# Mutating a minibinder against a Paenibacillus MXAN-0049 immunity domain protein

Target, an Immunity MXAN-0049 protein domain-containing protein from Paenibacillus (possibly just one domain of it): MEYYILAQDERITEFEEPAGIAKSVDQRLLRDEEGRAALEHTILQFYTQGKGEYIEFIQRPIPLVSDALKAIFERYQPNVYYKLVVLADVKAMKQSLYWIAVPETVNSLSEESEWNRSDTLKRPVLEPNRLGHYKIFRIAERLEDFIVVDLDVAESILRYGLKGITLKKIDVRGM

Starting minibinder, 81 residues: MSVEEFEKAVEEIHEKVKKKYTSPLSIIAELAFAVLVAAFENGFDVRMEYYEKSGTLVVKITDKKTGETSELILDLTGFRR

A model of the two together, with the target as the first chain:
């Protein structure tokens, strides 16, 4: 099975993004059931500052997925946490809907993984016997926090032509 | 605009949205958007909470100029389609 980092397409530099979402939602609070319960009733509303494209995935500061990407995720992986986010562009008088998406964190990096001195990944290498049956999962180690998808999910993303996504292949130990 | 005037504006938005028959998610998203625009234009901060069990939307209002706060409770149980 092949695996890919789900990444935002950095070639698209003008896109809709929430102003101030990092102040309102600490992604550490979205890691467990207690943090999610604290947001259960809150409607997450943000202004958007720029005129930009609606892209299907925003990676930072908190991962946001479109309705289309959420539908793909739901087809392949149960138990992903989703929280609705409403973006308001007051100048354009329009709204955009996103979902915070938090897959389960899997201790999936092998000892062969290479780290920079900055505590960022130089070369991620997955440990195949710790991947279980996950098709979509999260890696959260040191300064790294990202979503990994398998080949089935990656092919579905490409088949539907979702905008603003780059898929970066990850090495698997012993392959 | 005063807090009381803004509350009335929010209630009017609610009445307009209430006449539409859409999914609960669409209704909440429409309310959140319209209220957020009105808050921006009139110098208010707004925070919203939805309680699905009772079908209520709580709108917590802060006047950015004075710090005055208020709370509206809106009933969303009237949607039928």
């Amino acid at each position: 099975m092949e695996y890919y980092i789900l990444a935002q397409d950095e070639r698209i530099t003008e896109f809709e993004e929430p102003a101030g979402i990092a102040k309102s939602v600490d992604q550490r609070l979205l890691r467990d059931e207690e943090g999610r319960a604290a947001l259960e009733h809150t409607i997450l509303q943000f202004y958007t500052q720029g005129k930009g494209e609606y892209i299907e995935f925003i990676q930072r500061p908190i991962p946001l997925v479109s309705d289309a990407l959420k539908a793909i995720f739901e087809r392949y992986q149960p138990n992903v946490y989703y929280k609705l986010v409403v973006l308001a562009d007051v100048k354009a008088m329009k709204q955009s809907l996103y979902w915070i998406a938090v897959p389960e964190t899997v201790n999936s990096l092998s000892e062969e993984s290479e780290w920079n001195r900055s505590d960022t990944l130089k070369r991620p290498v997955l440990e195949p016997n710790r991947l279980g049956h996950y098709k979509i999962f999260r890696i959260a180690e040191r300064l790294e926090d990202f979503i990994v998808v398998d080949l089935d999910v990656a092919e579905s993303i490409l088949r539907y032509g979702l905008k603003g996504i780059t898929l970066k292949k990850i090495d698997v130990r012993g392959m | 605009m005063s807090v009381e005037e803004f509350e009335k504006a929010v209630e009017e938005i609610h009445e307009k949205v209430k006449k539409k028959y859409t999914s609960p998610l669409s209704i909440i998203a429409e309310l959140a958007f319209a209220v957020l625009v009105a808050a921006f234009e009139n110098g208010f901060d707004v925070r919203m909470e939805y309680y699905e069990k009772s079908g209520t939307l709580v709108v917590k209002i802060t006047d950015k100029k004075t710090g005055e706060t208020s709370e509206l409770i809106l009933d969303l149980t009237g949607f039928r389609r």

The site is mostly target strands, plus a loop at H41 to I43. The binder's first strand pairs with that loop through the backbones of M48 and Y50. Its second helix lies across the strands, from L25 on target W99 to F40 on target Y47 and V90.

None of these binders has been made or tested; all structures and binding effects are predictions. Each mutant is built on the best design so far, the baseline, and compared with it. Residues belong to the binder unless marked as the target's.

## The strand pairing and the helix beside it

F40R/E49L is worth a look, because it is predicted to impair binding. L49 rests on target H41 just as the glutamate does. R40, however, only grazes target Y47 and V90, where the phenylalanine packs, and the backbone hydrogen bond to target Y47 disappears. Nearby, L36 loses target A88 and V37 loses target M93. That points toward position 40, though the two mutations aren't separated.

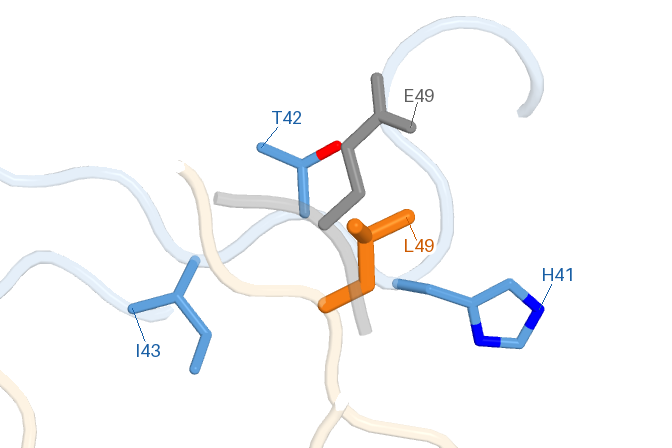
E49L beside target H41, T42 and I43, with the old side chain gray, the new one orange and target residues blue. In every panel, a dashed line is a polar contact in that particular model; the text counts only contacts that most of the models share.

In our screen, E30D/Y50L is predicted to weaken binding severely. The mutant can't be placed reliably, so only the old contacts offer clues. E30 hardly reaches target Q95, whereas Y50 hydrogen-bonds to target H41 and leans on target I43. Leucine may fill that space poorly, and aspartate is less comfortable in a helix than glutamate.

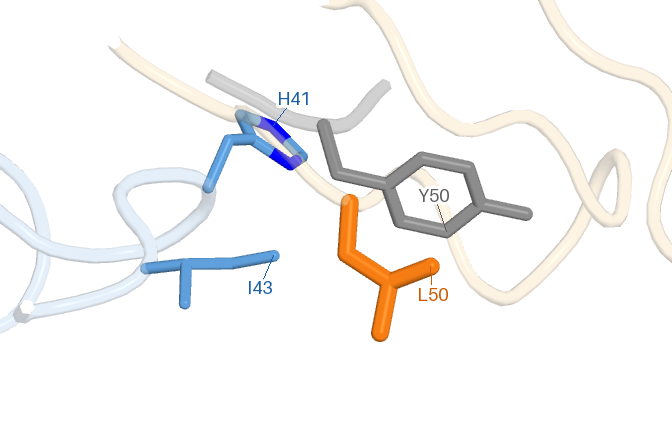
Y50L with target H41 and I43.

As a result of M48L, predicted affinity decreases. Leucine keeps both the backbone pairing and the packing with target I43, and even adds target Q45, so the contacts don't explain the drop. Possibly a flexible, unbranched chain fits here more easily.

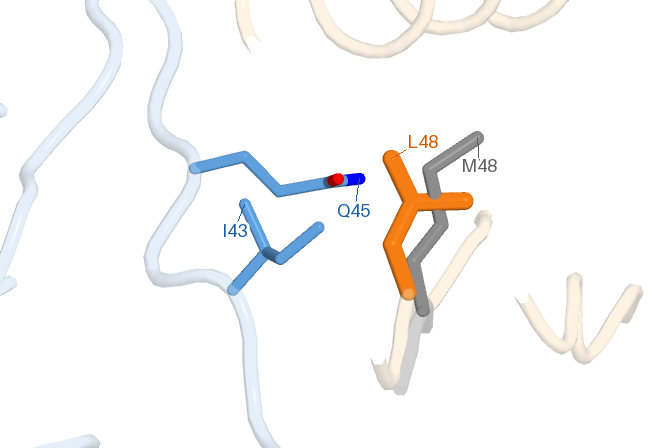
M48L next to target I43 and Q45.

Given E30Q/A39V, the model expects greatly diminished binding, with no dependable pose. Both original residues are peripheral: E30 skims target Q95 and A39 skims target Y47. Valine's extra bulk and weaker helix preference could matter, as could the lost charge. The starting design remains the baseline.

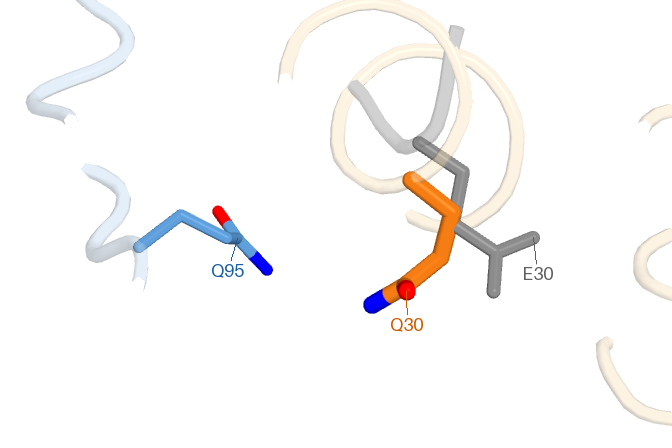
E30Q and target Q95.

## The helix over target Q45 and Y47

For L36M against this target, the prediction is favorable. Methionine keeps leucine's contacts with target Q45, Y47 and A88 and also reaches target F46. Meanwhile V46 and M48 gain backbone hydrogen bonds to target Q45. The longer, more pliable side chain plausibly lets helix and strand settle onto the target together. This mutant becomes the baseline.

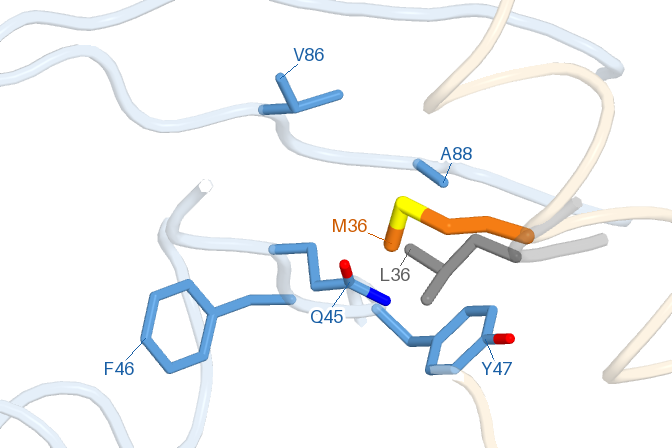
L36M among target Q45, F46, Y47, V86 and A88.

Our model estimates that F40D diminishes binding. Aspartate stays against target Y47 and hydrogen-bonds to it, and A32 picks up packing and a backbone hydrogen bond with target Q45. But position 40 lets go of target V90, V37 loses target V90 and M93, and M36 loses target A88. Here the new polar contacts apparently don't repay the lost hydrophobic ones, and the baseline keeps F40.

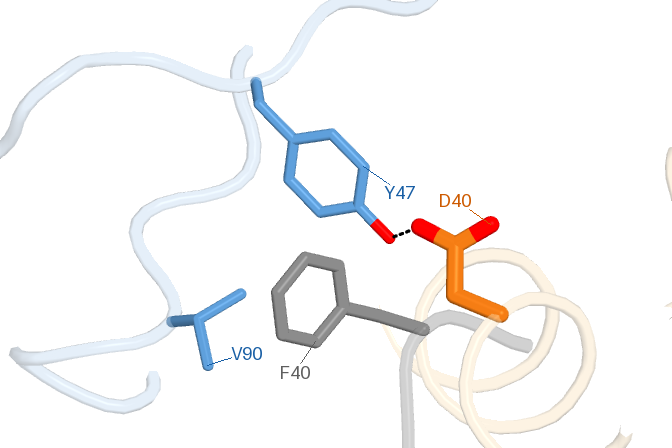
F40D with target Y47 and V90.

P24A/F33S/F40D deserves a look, because it is predicted to improve binding. S33 keeps target A88 and Q95 while giving up the ring's contacts with target M93 and K94. D40 again trades target V90 for a hydrogen bond to target Y47, and position 24 has no steady contact before or after. Along the helix, L25 gains target L97, E30 gains target Q95, and A32 forms a backbone hydrogen bond to target Q45. In exchange, M36 loses target A88 and its backbone bond to target Y47, and V37 loses target V90.

Since F40D alone is unfavorable, the benefit presumably needs one or both of its companions. A smaller residue at 33, or removal of the proline, may let the start of the helix sit closer. All three mutations enter the baseline.

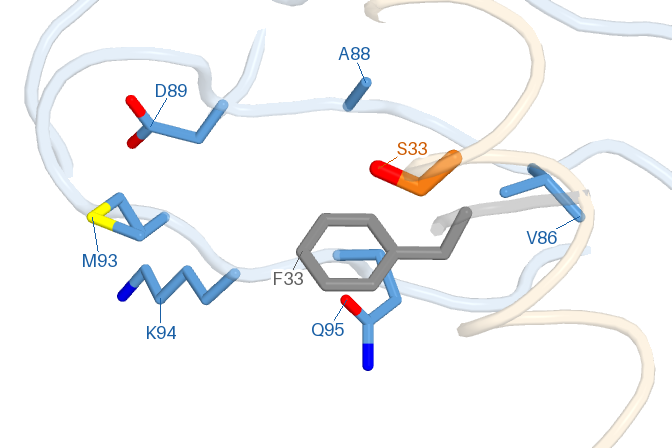
F33S surrounded by target V86, A88, D89, M93, K94 and Q95.

In the screen, F6M/S23K/M48L is predicted to weaken binding sharply, leaving no trustworthy pose. Neither F6, in the first helix, nor S23, in a loop, steadily touches the target, so they may act through the binder's own fold. M48L, at the pairing with target I43, is already unfavorable alone in the starting design, but its share of this larger loss is unknown.

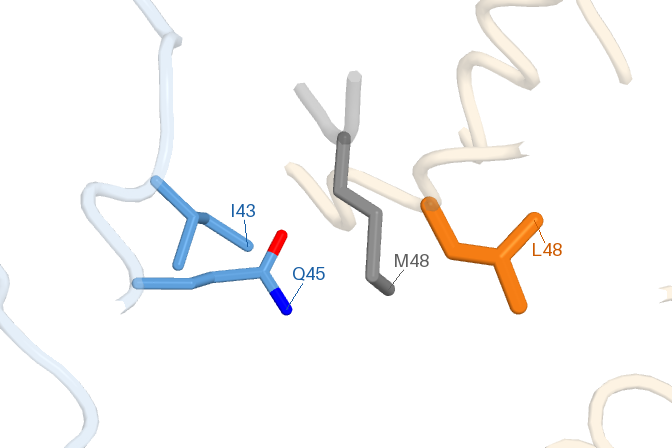
M48L near target I43 and Q45, with the mutant superimposed on the earlier design's pose.

As a result of M36I/Y51F, modelled affinity falls steeply. F51 lies on target H41 as the tyrosine does. I36 retains target Q45 and Y47 and regains a backbone bond to the latter, but misses target F46; M48 adds target Q45. Neither leucine nor isoleucine at 36 reaches target F46, which suggests that methionine's length is useful, though the missing hydroxyl at 51 may also contribute.

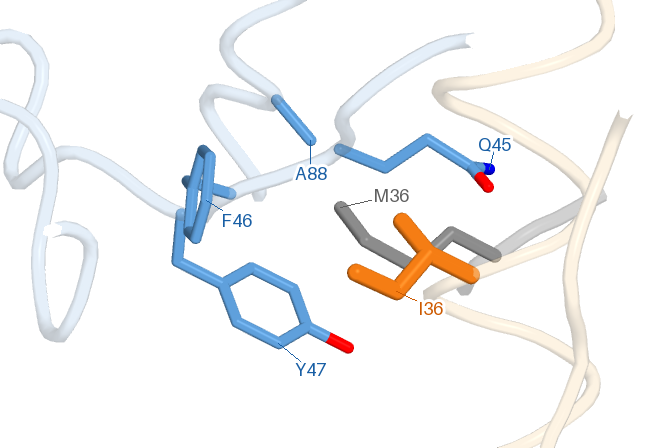
M36I against target Q45, F46, Y47 and A88.

## The middle of the helix and target V86

Given A32N/S33T/R47Q, the model expects much poorer binding. N32 still touches target Q45 but loses the backbone bond to it, along with the packing on target V86. T33 keeps target A88 and drops target Q95, and Q47 lacks the arginine's hydrogen bond to target T42. V37 recovers target V90 and M93, while L25, M36 and D40 lose packing on target L97, F46 and Y47 respectively. Larger side chains at 32 and 33 may be tilting the helix.

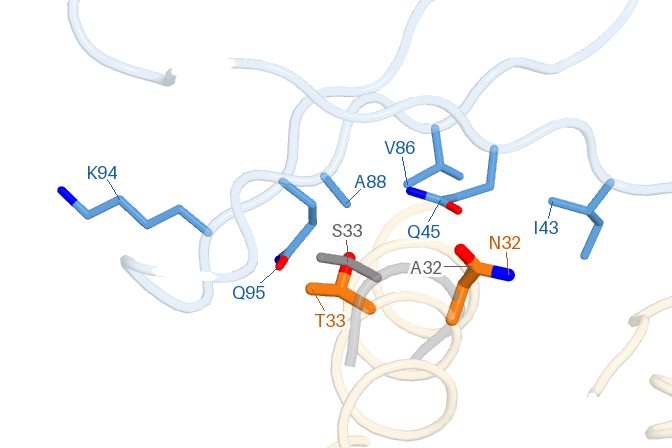
S33T and A32N with target I43, Q45, V86, A88, K94 and Q95.

For A32L/D40R/E49D against this target, the prediction is strongly unfavorable. There are local gains: L32 reaches target I43, D49 hydrogen-bonds to target T42, and V37 regains target V90. Yet position 32 loses its backbone bond to target Q45, S33 leaves target A88, and M36 leaves target F46 and Y47. R40 hydrogen-bonds to target Y47 without packing on it. One reading is that leucine acts as a wedge, making its own contact while lifting its neighbors away. The baseline stands.

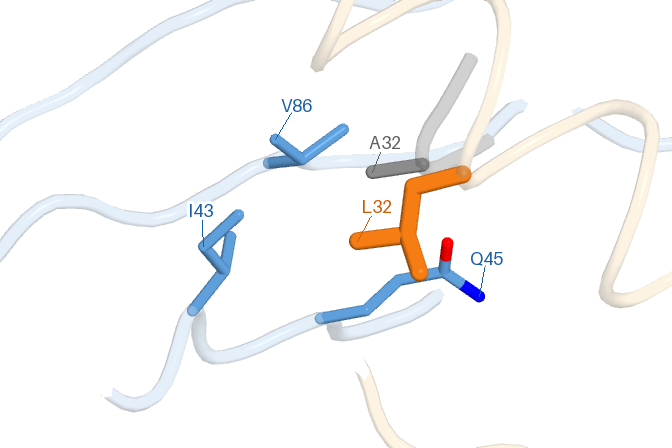
A32L facing target I43, Q45 and V86.

## The edges of the site, at target H41 and W99

Our model estimates that Y50W/Y51H boosts binding. The contact partners stay the same, so they don't show why: W50 keeps the hydrogen bonds to target H41 and the packing on target I43, and H51 still rests on target H41. The broader indole may cover the isoleucine better, but neither mutation is tried alone. Both join the baseline.

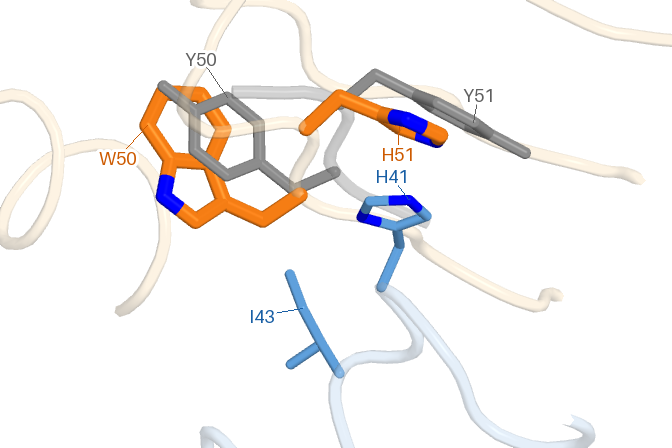
Y50W and Y51H alongside target H41 and I43.

L25Q/A29E/E30D is worth a look, because it is predicted to impair binding badly. No reliable pose emerges. In the baseline, L25 covers target L97 and W99, A29 meets target L97, and E30 lies on target Q95. Putting an amide and a carboxylate against that hydrophobic patch would probably strip them of water with little in return, and aspartate could also weaken the helix.

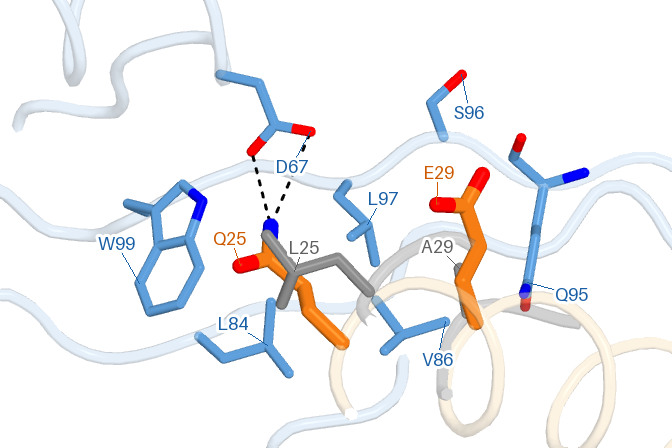
A29E and L25Q with target D67, L84, V86, Q95, S96, L97 and W99.

In our screen, Y21Q/R81E is predicted to weaken binding. R81 sits near target K70, another positive charge, so reversing it might seem helpful, but E81 finds no lasting partner. Q21 loses the tyrosine's faint touch on target Q95, and M48 gains target Q45. These small shifts don't account for the result; the tyrosine might be supporting its own loop.

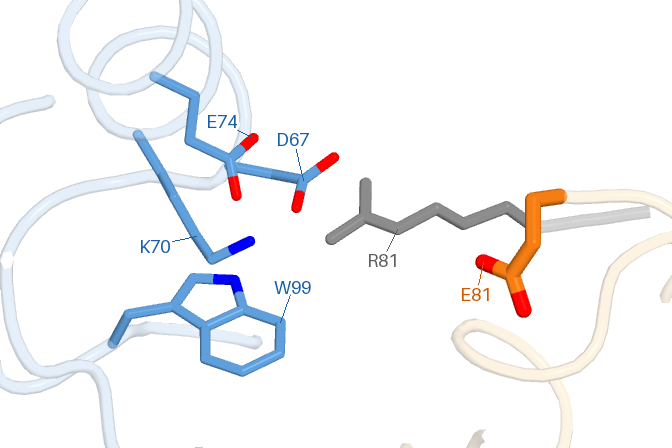
R81E with target D67, K70, E74 and W99.

With E49R, predicted affinity holds about level. Arginine lies against target H41, as glutamate, leucine and aspartate all do at this position, so the contact seems indifferent to charge. The baseline keeps E49.

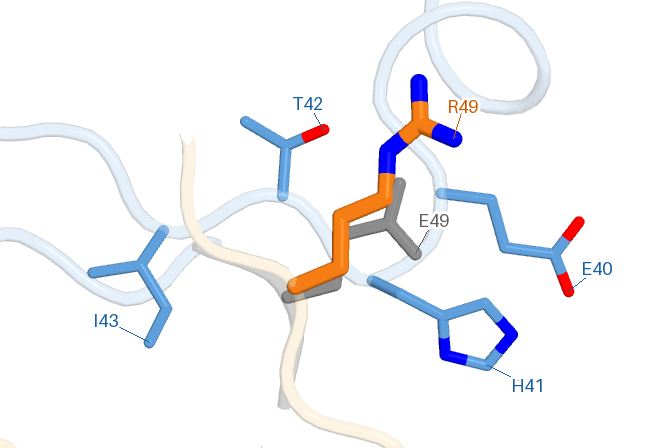
E49R beside target E40, H41, T42 and I43.

## The interface as a whole

The best design carries P24A/F33S/L36M/F40D/Y50W/Y51H. It is predicted to bind far better than the start, and its interface is modelled with confidence.

Its sequence: MSVEEFEKAVEEIHEKVKKKYTSALSIIAELASAVMVAADENGFDVRMEWHEKSGTLVVKITDKKTGETSELILDLTGFRR

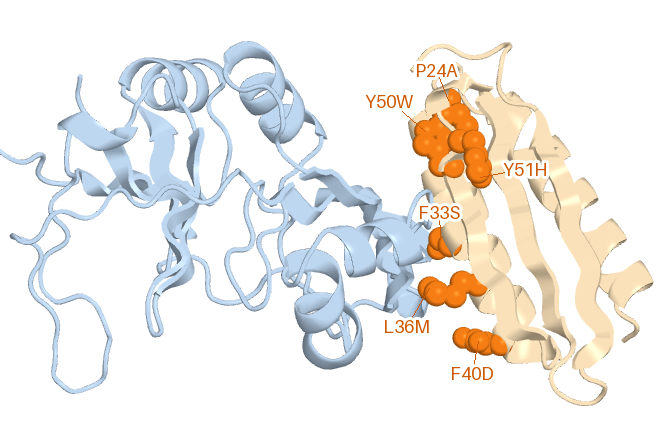
The final complex, with the target pale blue, the binder pale orange and side chains that differ from the start as orange spheres.

The predictions favor a helix lying close across the target's strands. That means hydrophobic L25 and A29 at the target's L97/W99 patch, small A32 and S33 over target V86 and A88, and a flexible methionine at 36 reaching target F46. Aspartate at 40 supplies a hydrogen bond to target Y47, but is favored only in the company of P24A/F33S.

On the strand, they favor backbone pairing with target H41 and I43, with methionine rather than leucine at 48 and the W50/H51 pair of rings. Position 49 tolerates either charge.

They argue against extra bulk at 32, branched side chains at 36, arginine at 40, leucine at 50, and polar groups facing target L97 and W99. The two methionine preferences have direct support from single mutations, while most of the others are inferred from combinations and are less certain.